Engineer: The target is a tautomerase family protein, with this sequence: MPFVRIDAHGGGTDDDRLDALGRAVHDALVEALGIPPDDRFQVLTAHDAARGTLRYDDYPGVRRDAGIVFVAITLRAGRTTRQKAALYGRIAQLAEEYAGTDPRNVFVTLTENTSADWSLGNGLAQYVGSGSC

The starting minibinder is: LGHLSPAEKQREFDKLAGHINRQRGFYRRLAAEARAAGDEELPSFEAMLRDLDAEEARLRRFYFN

The two are predicted to dock like this:
Amino acid sequence: MPFVRIDAHGGGTDDDRLDALGRAVHDALVEALGIPPDDRFQVLTAHDAARGTLRYDDYPGVRRDAGIVFVAITLRAGRTTRQKAALYGRIAQLAEEYAGTDPRNVFVTLTENTSADWSLGNGLAQYVGSGSC
Amino acid sequence: LGHLSPAEKQREFDKLAGHINRQRGFYRRLAAEARAAGDEELPSFEAMLRDLDAEEARLRRFYFN
């Protein structure tokens, strides 16, 4: 179960590019981590570039621009360093293919948690079977 | 869970177990490839398979105990 947040510049009815980014990240998760295709949970946010709400530097030598895309993924721990590297590479590839995003603008971070850190609805912790009966 | 019918419990369990089964298949393939190649990641894939089995057992107890 990954939870994804994507923040990118966009305007008004520019839903197609943000949707394409969402599809790119989901397909990368399916391919690189074996996430089930029907396991998609995303928040997609378009920012008006004139408002300056997406901020970026060039550290550690990556020249980013207004095409910046921030991808934050929360998922349970257990994946290897190589699996994570494969995920980052595939996100960048598919973001370019689906949305025309330059790979230099794809900024990804992962936050790992445990089965106990999820409630999928109804106030239940479904993964841990929430304690005693 | 007391508010779920037996049919609702079965449907929820089947969805969760279906996701576990797809992940199990994925990690079985990775483990097989790693074993054939002598890949150092094999123990990590085997640990994931054990975790998936434990998760299914916990879910089964929760829904049908």

Analyst: Every structure and binding outcome here is computed, and none is measured in an experiment.

Engineer: What does the binder swap Gln23→Lys do?

Analyst: Gln23, in helix 1, hydrogen-bonds to the target's Arg79 and the backbone of its Leu33 and Gly34. Predicted binding is about the same, so the starting design remains the current lead. Lysine gives up those bonds and sits near the like charge of target Arg76, which suggests a tolerant position.

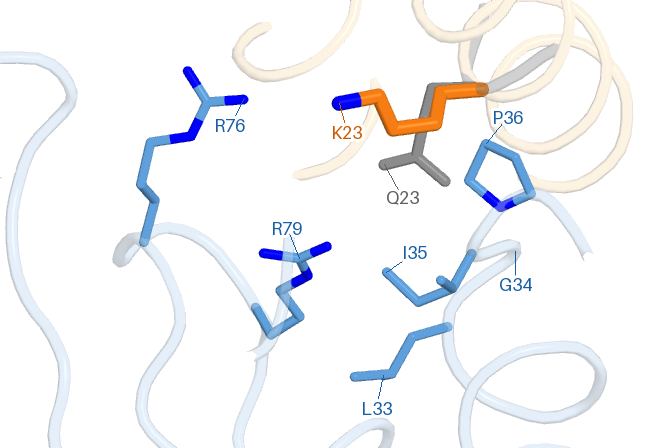
Gln23→Lys near target Leu33, Gly34, Arg76 and Arg79, with the old side chain gray, the new one orange and target residues blue. Dashes in these pictures mark polar contacts in a single prediction; only those that persist from model to model count as bonds in the text.

Engineer: And His19→Glu + Met48→Arg?

Analyst: His19, in helix 1, lies against target Pro36, Asp38 and Asp39, hydrogen-bonding to Asp38. Met48, in helix 2, rests on target Gly78. This design is predicted to bind far more weakly, with no reliable placement on the target. Glutamate may be repelled by the aspartates, but either swap could be responsible.

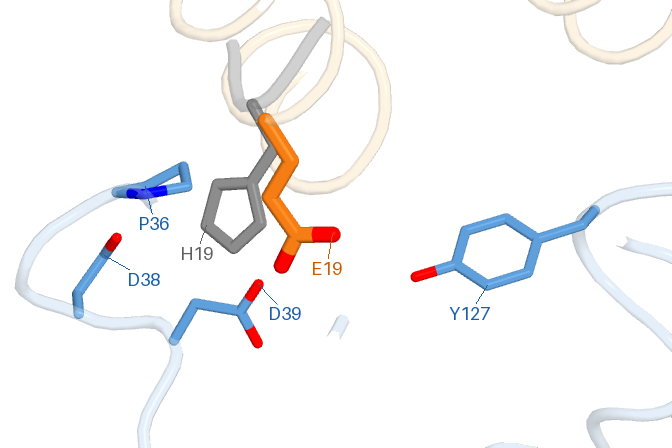
His19→Glu overlaid on the earlier design's pose, near target Pro36, Asp38 and Asp39.

Engineer: What about Leu30→Phe + Asp39→Asn?

Analyst: Leu30, in helix 1, grazes target Gln83, and the binder's own Asp39, in the loop between the helices, forms a salt bridge with target Arg82. The pair is expected to bind more weakly. Its contacts are uncertain, though losing the negative charge could contribute.

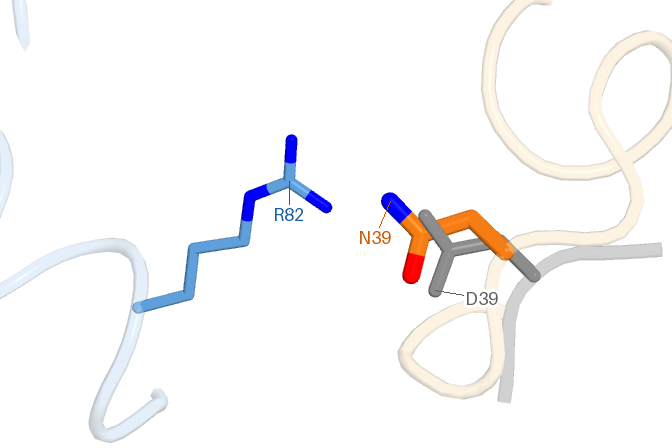
Binder Asp39→Asn beside target Arg82.

Engineer: How does Glu41→Gln + Arg58→Phe fare?

Analyst: Both sit in helix 2. Glu41 nestles against target Thr80 and Arg82, with a hydrogen bond to the first and a salt bridge to the second. Arg58 brushes target Ser115, Tyr127 and Val128. Predictions have it binding more weakly, without a dependable pose. Neutral glutamine cannot keep the salt bridge, one plausible cause.

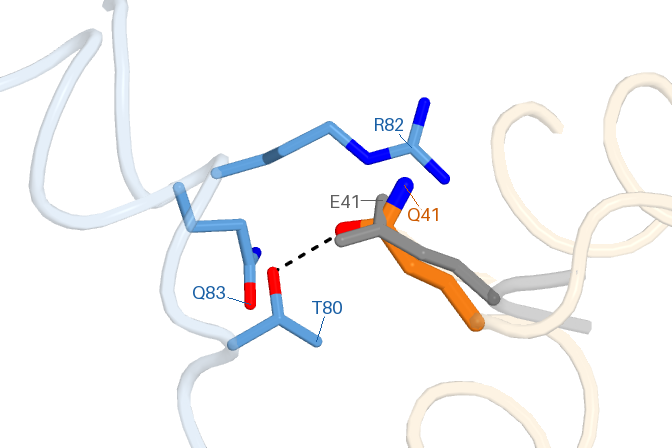
Glu41→Gln with target Thr80, Arg82 and Gln83.

Engineer: Suppose the swaps are Glu41→Pro + Glu55→Val.

Analyst: Glu41 pairs with target Arg82, while Glu55, further along helix 2, forms a salt bridge with target Arg76. The design is modelled to bind much more weakly, and its position is unresolved. Both charges disappear and proline may disturb the helix, but these effects cannot be separated.

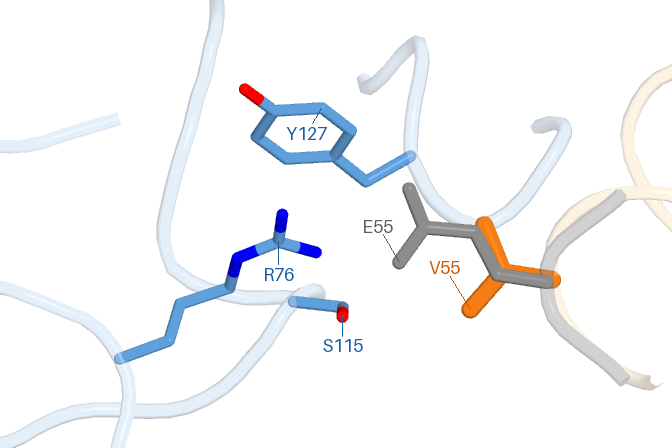
Glu55→Val laid onto the earlier design's pose, near target Arg76, Ser115 and Tyr127.

Engineer: What happens with His19→Asn + Glu41→Ser?

Analyst: His19 hydrogen-bonds to target Asp38, and Glu41 engages target Thr80 and Arg82. This one is predicted to bind more weakly. No trustworthy arrangement emerges; the replacements are polar, but perhaps too short to preserve those interactions, and serine has no charge.

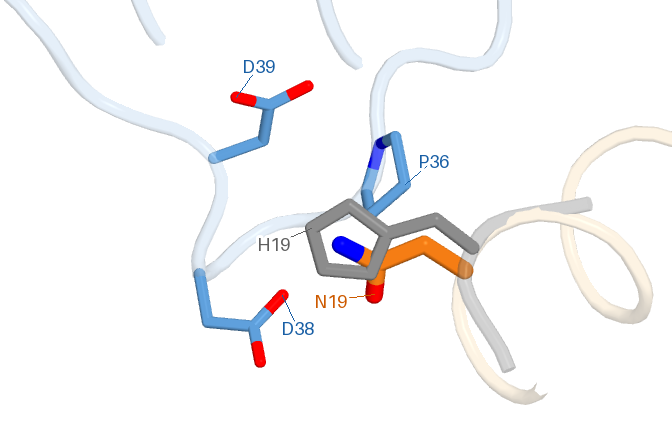
His19→Asn beside target Pro36, Asp38 and Asp39.

Engineer: And Glu55→Phe + Leu59→Ser?

Analyst: Glu55 pairs with target Arg76, and Leu59, a helical turn later, lightly touches target Gln126 and Tyr127. The computation has this design binding far more weakly, with no clear docking position. A rigid ring may fit poorly at 55, or serine may remove useful nonpolar surface at 59.

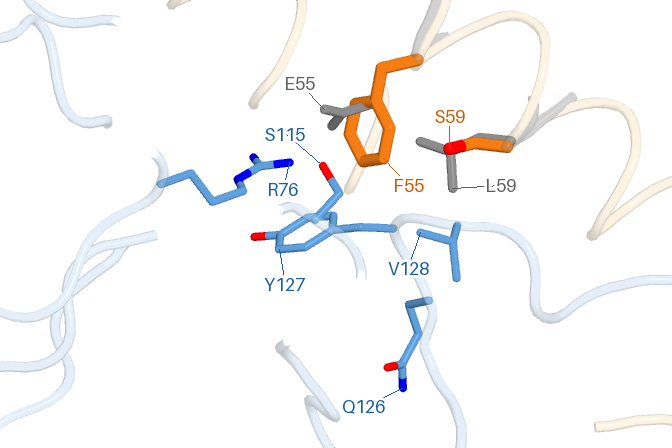
Glu55→Phe + Leu59→Ser overlaid on the earlier design's pose, near target Arg76, Gln126 and Tyr127.

Engineer: What does Glu41→Val do alone?

Analyst: Glu41 has its hydrogen bond to target Thr80 and its salt bridge to target Arg82. With valine, the binder is expected to bind more weakly. Valine still touches Arg82 but makes neither polar interaction, so those probably matter, consistent with the other designs that replace Glu41.

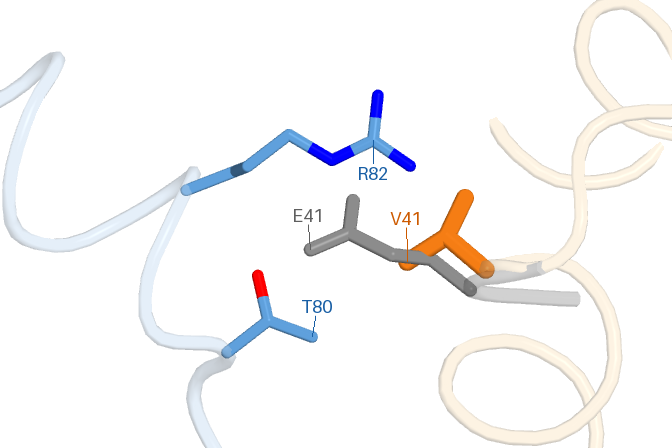
Glu41→Val beside target Thr80 and Arg82.

Engineer: And Asp39→Tyr alone?

Analyst: This binder loop aspartate also pairs with target Arg82. The design is predicted to bind far more weakly and cannot be placed with confidence. Tyrosine, like asparagine earlier, removes the charge, suggesting that an acid is valuable here; its bulk may add to the cost.

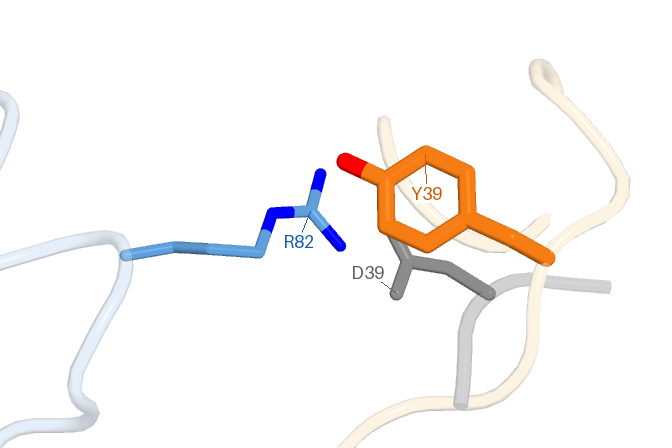
Binder Asp39→Tyr laid onto the earlier design's pose, beside target Arg82.

Engineer: How about Gln23→Leu?

Analyst: Gln23 hydrogen-bonds to target Leu33, Gly34 and Arg79. Computed binding is essentially unchanged, and the starting design stays the current lead. Leucine only skims target Leu33, Gly34 and Ile35. As with lysine, the hydrogen bonds appear dispensable.

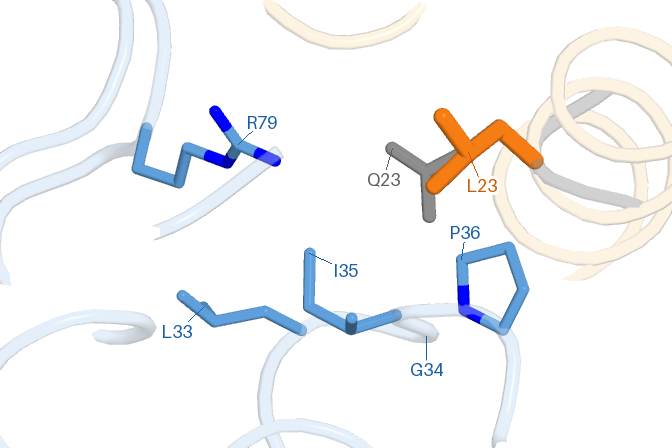
Gln23→Leu near target Leu33, Gly34, Ile35 and Arg79.

Engineer: What comes of Arg22→Phe?

Analyst: Arg22, in helix 1, rests on target Pro36 and forms a salt bridge with target Asp38. The design is predicted to bind more tightly and becomes the current lead. Phe22 spreads over the target loop at Gly34, Ile35, Pro36 and Pro37, while binder Gln23 trades its hydrogen bonds for contact with Pro36. Aromatic rings sit well against prolines, and covering this nonpolar patch probably outweighs the lost salt bridge.

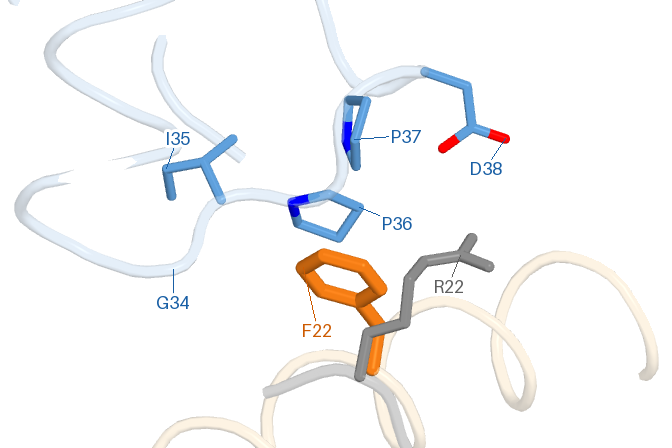
Arg22→Phe beside target Gly34, Ile35, Pro36, Pro37 and Asp38.

Engineer: With Phe22 carried forward, what does Gln23→Leu + Phe26→Arg do?

Analyst: Gln23 now touches target Pro36, and Phe26, also in helix 1, lies on target Leu33 and Gly34. Modelling has the pair binding much more weakly, with no settled pose. Since Gln23→Leu is neutral in the starting design, suspicion falls on replacing the ring with a charge, although that swap is not isolated.

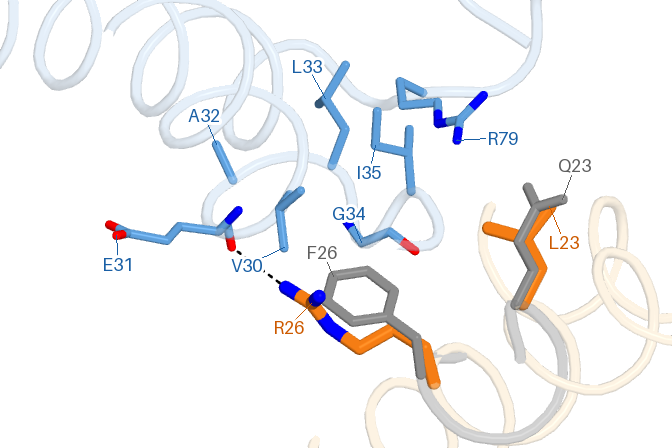
Gln23→Leu + Phe26→Arg near target Leu33, Gly34, Ile35 and Arg79.

Engineer: And His19→Gln + Phe22→Tyr?

Analyst: His19 contacts target Pro36, Asp38 and Asp39, and Phe22 covers target Gly34 through Pro37. This design is expected to bind more weakly than the current lead. Tyr22 touches the same residues, whereas Gln19 keeps Pro36 and Asp39 but loses Asp38 and its hydrogen bond. That loss is a plausible reason, though the added hydroxyl could also matter.

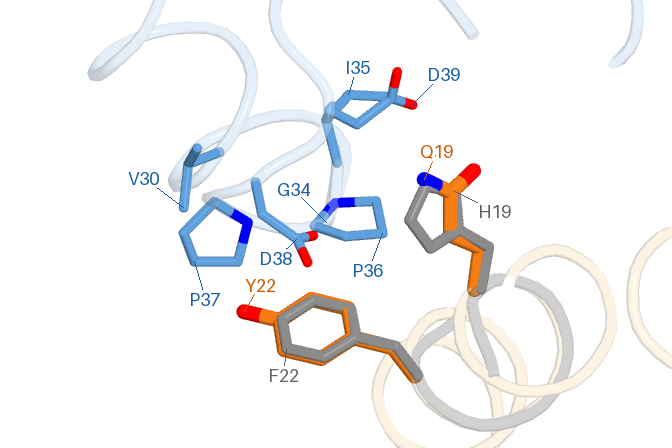
His19→Gln + Phe22→Tyr along target Gly34 through Asp39.

Engineer: What about Glu55→Met + Phe62→Val?

Analyst: Glu55 has its salt bridge to target Arg76, and Phe62, late in helix 2, lies against target Gly129 and Ser130. Predicted to bind more tightly, this design becomes the current lead with both swaps. Met55 fits against target Arg76, Ser115 and Tyr127, while Val62 just reaches target Gln126, Val128 and Gly129. Binder Gln23 gains a hydrogen bond to Arg76, and binder Met48 gains contact with target Arg79. Flexible methionine may follow this surface better than valine or phenylalanine at 55, but each comes with a second swap, so credit is uncertain.

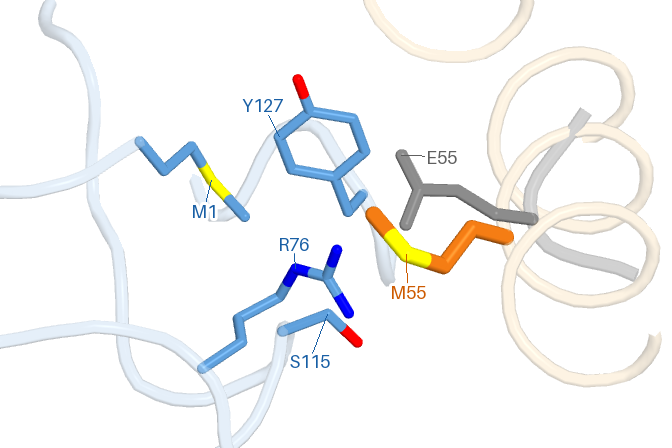
Glu55→Met among target Arg76, Ser115 and Tyr127.

Engineer: From there, how does Met48→Asn + Tyr63→Thr fare?

Analyst: Met48 lies on target Gly78 and Arg79, and Tyr63, in helix 2, grazes target Gln126. The prediction is that it binds far more weakly. Asn48 hydrogen-bonds to the Gly78 backbone, and Thr63 has no lasting contact. Binder Arg58 gains contact with target Val128, but Met55 loses its packing against target Ser115, as does Leu59 against target Tyr127. A hydrogen bond may be a poor substitute for methionine's nonpolar bulk, though the tyrosine swap could share the blame.

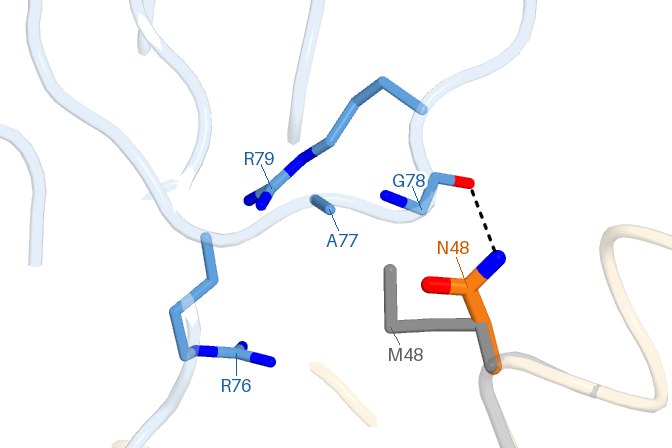
Met48→Asn beside target Arg76, Ala77, Gly78 and Arg79.

Engineer: What happens with Leu1→Phe + Arg58→Ala?

Analyst: Leu1, in the binder's opening loop, touches target Leu124, and Arg58 now hydrogen-bonds to target Ser115. The pair is modelled to bind more tightly, and both swaps enter the current lead. Phe1 stays on Leu124, Ala58 settles against target Tyr127 and Val128, and binder Leu16 gains contact with target Leu120. Small alanine may let the helix sit closer, and the ring may cover Leu124 better; neither effect is isolated.

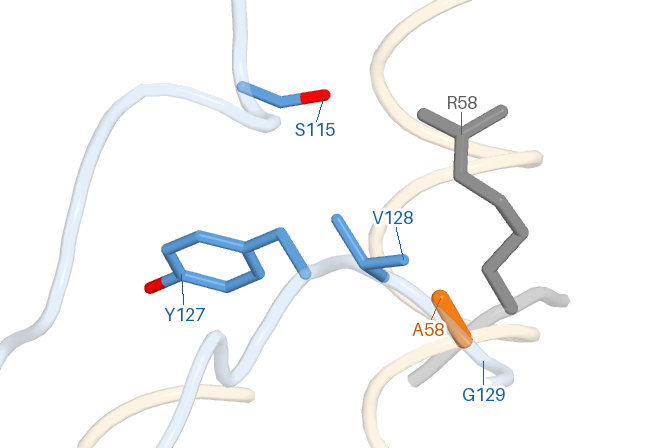
Arg58→Ala near target Ser115, Tyr127, Val128 and Gly129.

Engineer: And Met55→Ser + Leu59→Asn?

Analyst: Met55 contacts target Arg76, Ser115 and Tyr127, and Leu59 rests on target Gln126 and Tyr127. This design is predicted to bind much more weakly. Ser55 makes no stable contact, and Asn59 only brushes leucine's former partners. Binder Leu16 also loses target Leu120 and Gln126, and Gln23 loses its hydrogen bond to target Arg76. Small polar side chains probably leave this face of the helix poorly filled.

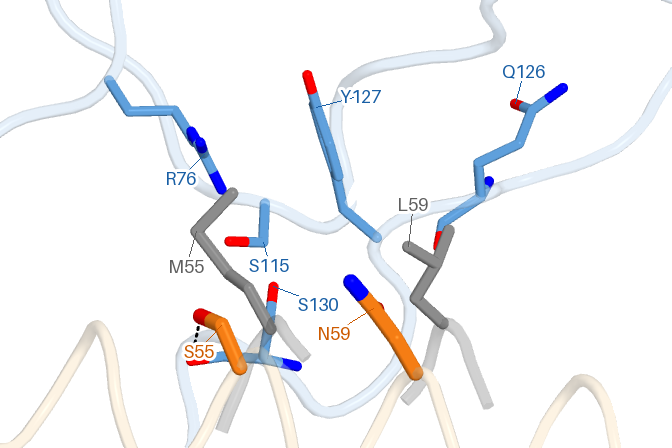
Met55→Ser + Leu59→Asn near target Arg76, Ser115, Gln126 and Tyr127.

Engineer: Which design is best overall?

Analyst: The current lead, carrying Leu1→Phe + Arg22→Phe + Glu55→Met + Arg58→Ala + Phe62→Val. It is predicted to bind far more tightly than the start, with a confidently modelled interface. Its sequence is: FGHLSPAEKQREFDKLAGHINFQRGFYRRLAAEARAAGDEELPSFEAMLRDLDAMEAALRRVYFN

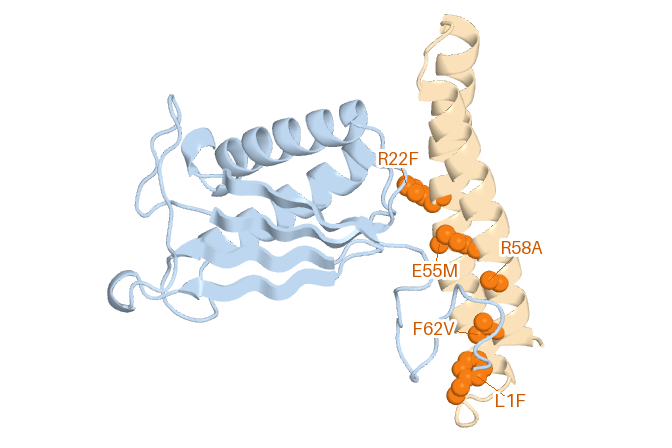
The whole final complex, with the target pale blue, the binder pale orange and side chains that differ from the start as orange spheres.

Engineer: What does this target want from a binder?

Analyst: The predictions favor nonpolar contact along both helices, alongside specific polar anchors. In helix 1, that means phenylalanine at 22 over target Gly34 through Pro37, probably with Phe26 on target Leu33 and Gly34 and His19 bonded to target Asp38. Position 23 tolerates lysine or leucine, at least in the starting design. Binder Asp39 and Glu41 are best kept acidic, facing target Arg82.

In helix 2, the favored set is Met48 on target Gly78 and Arg79, with Met55, a small Ala58 and Leu59 around target Tyr127. These preferences, like those for binder Phe1 and Val62, rest on paired swaps and are less certain individually.

The predictions argue against removing the acids at 39 and 41 and, more tentatively, against charges at 19 or 26 and small polar residues at 48, 55 or 59. Each salt bridge needs its own judgment: the favored design keeps those to target Arg82, but exchanges those from binder positions 22 and 55 for broader packing.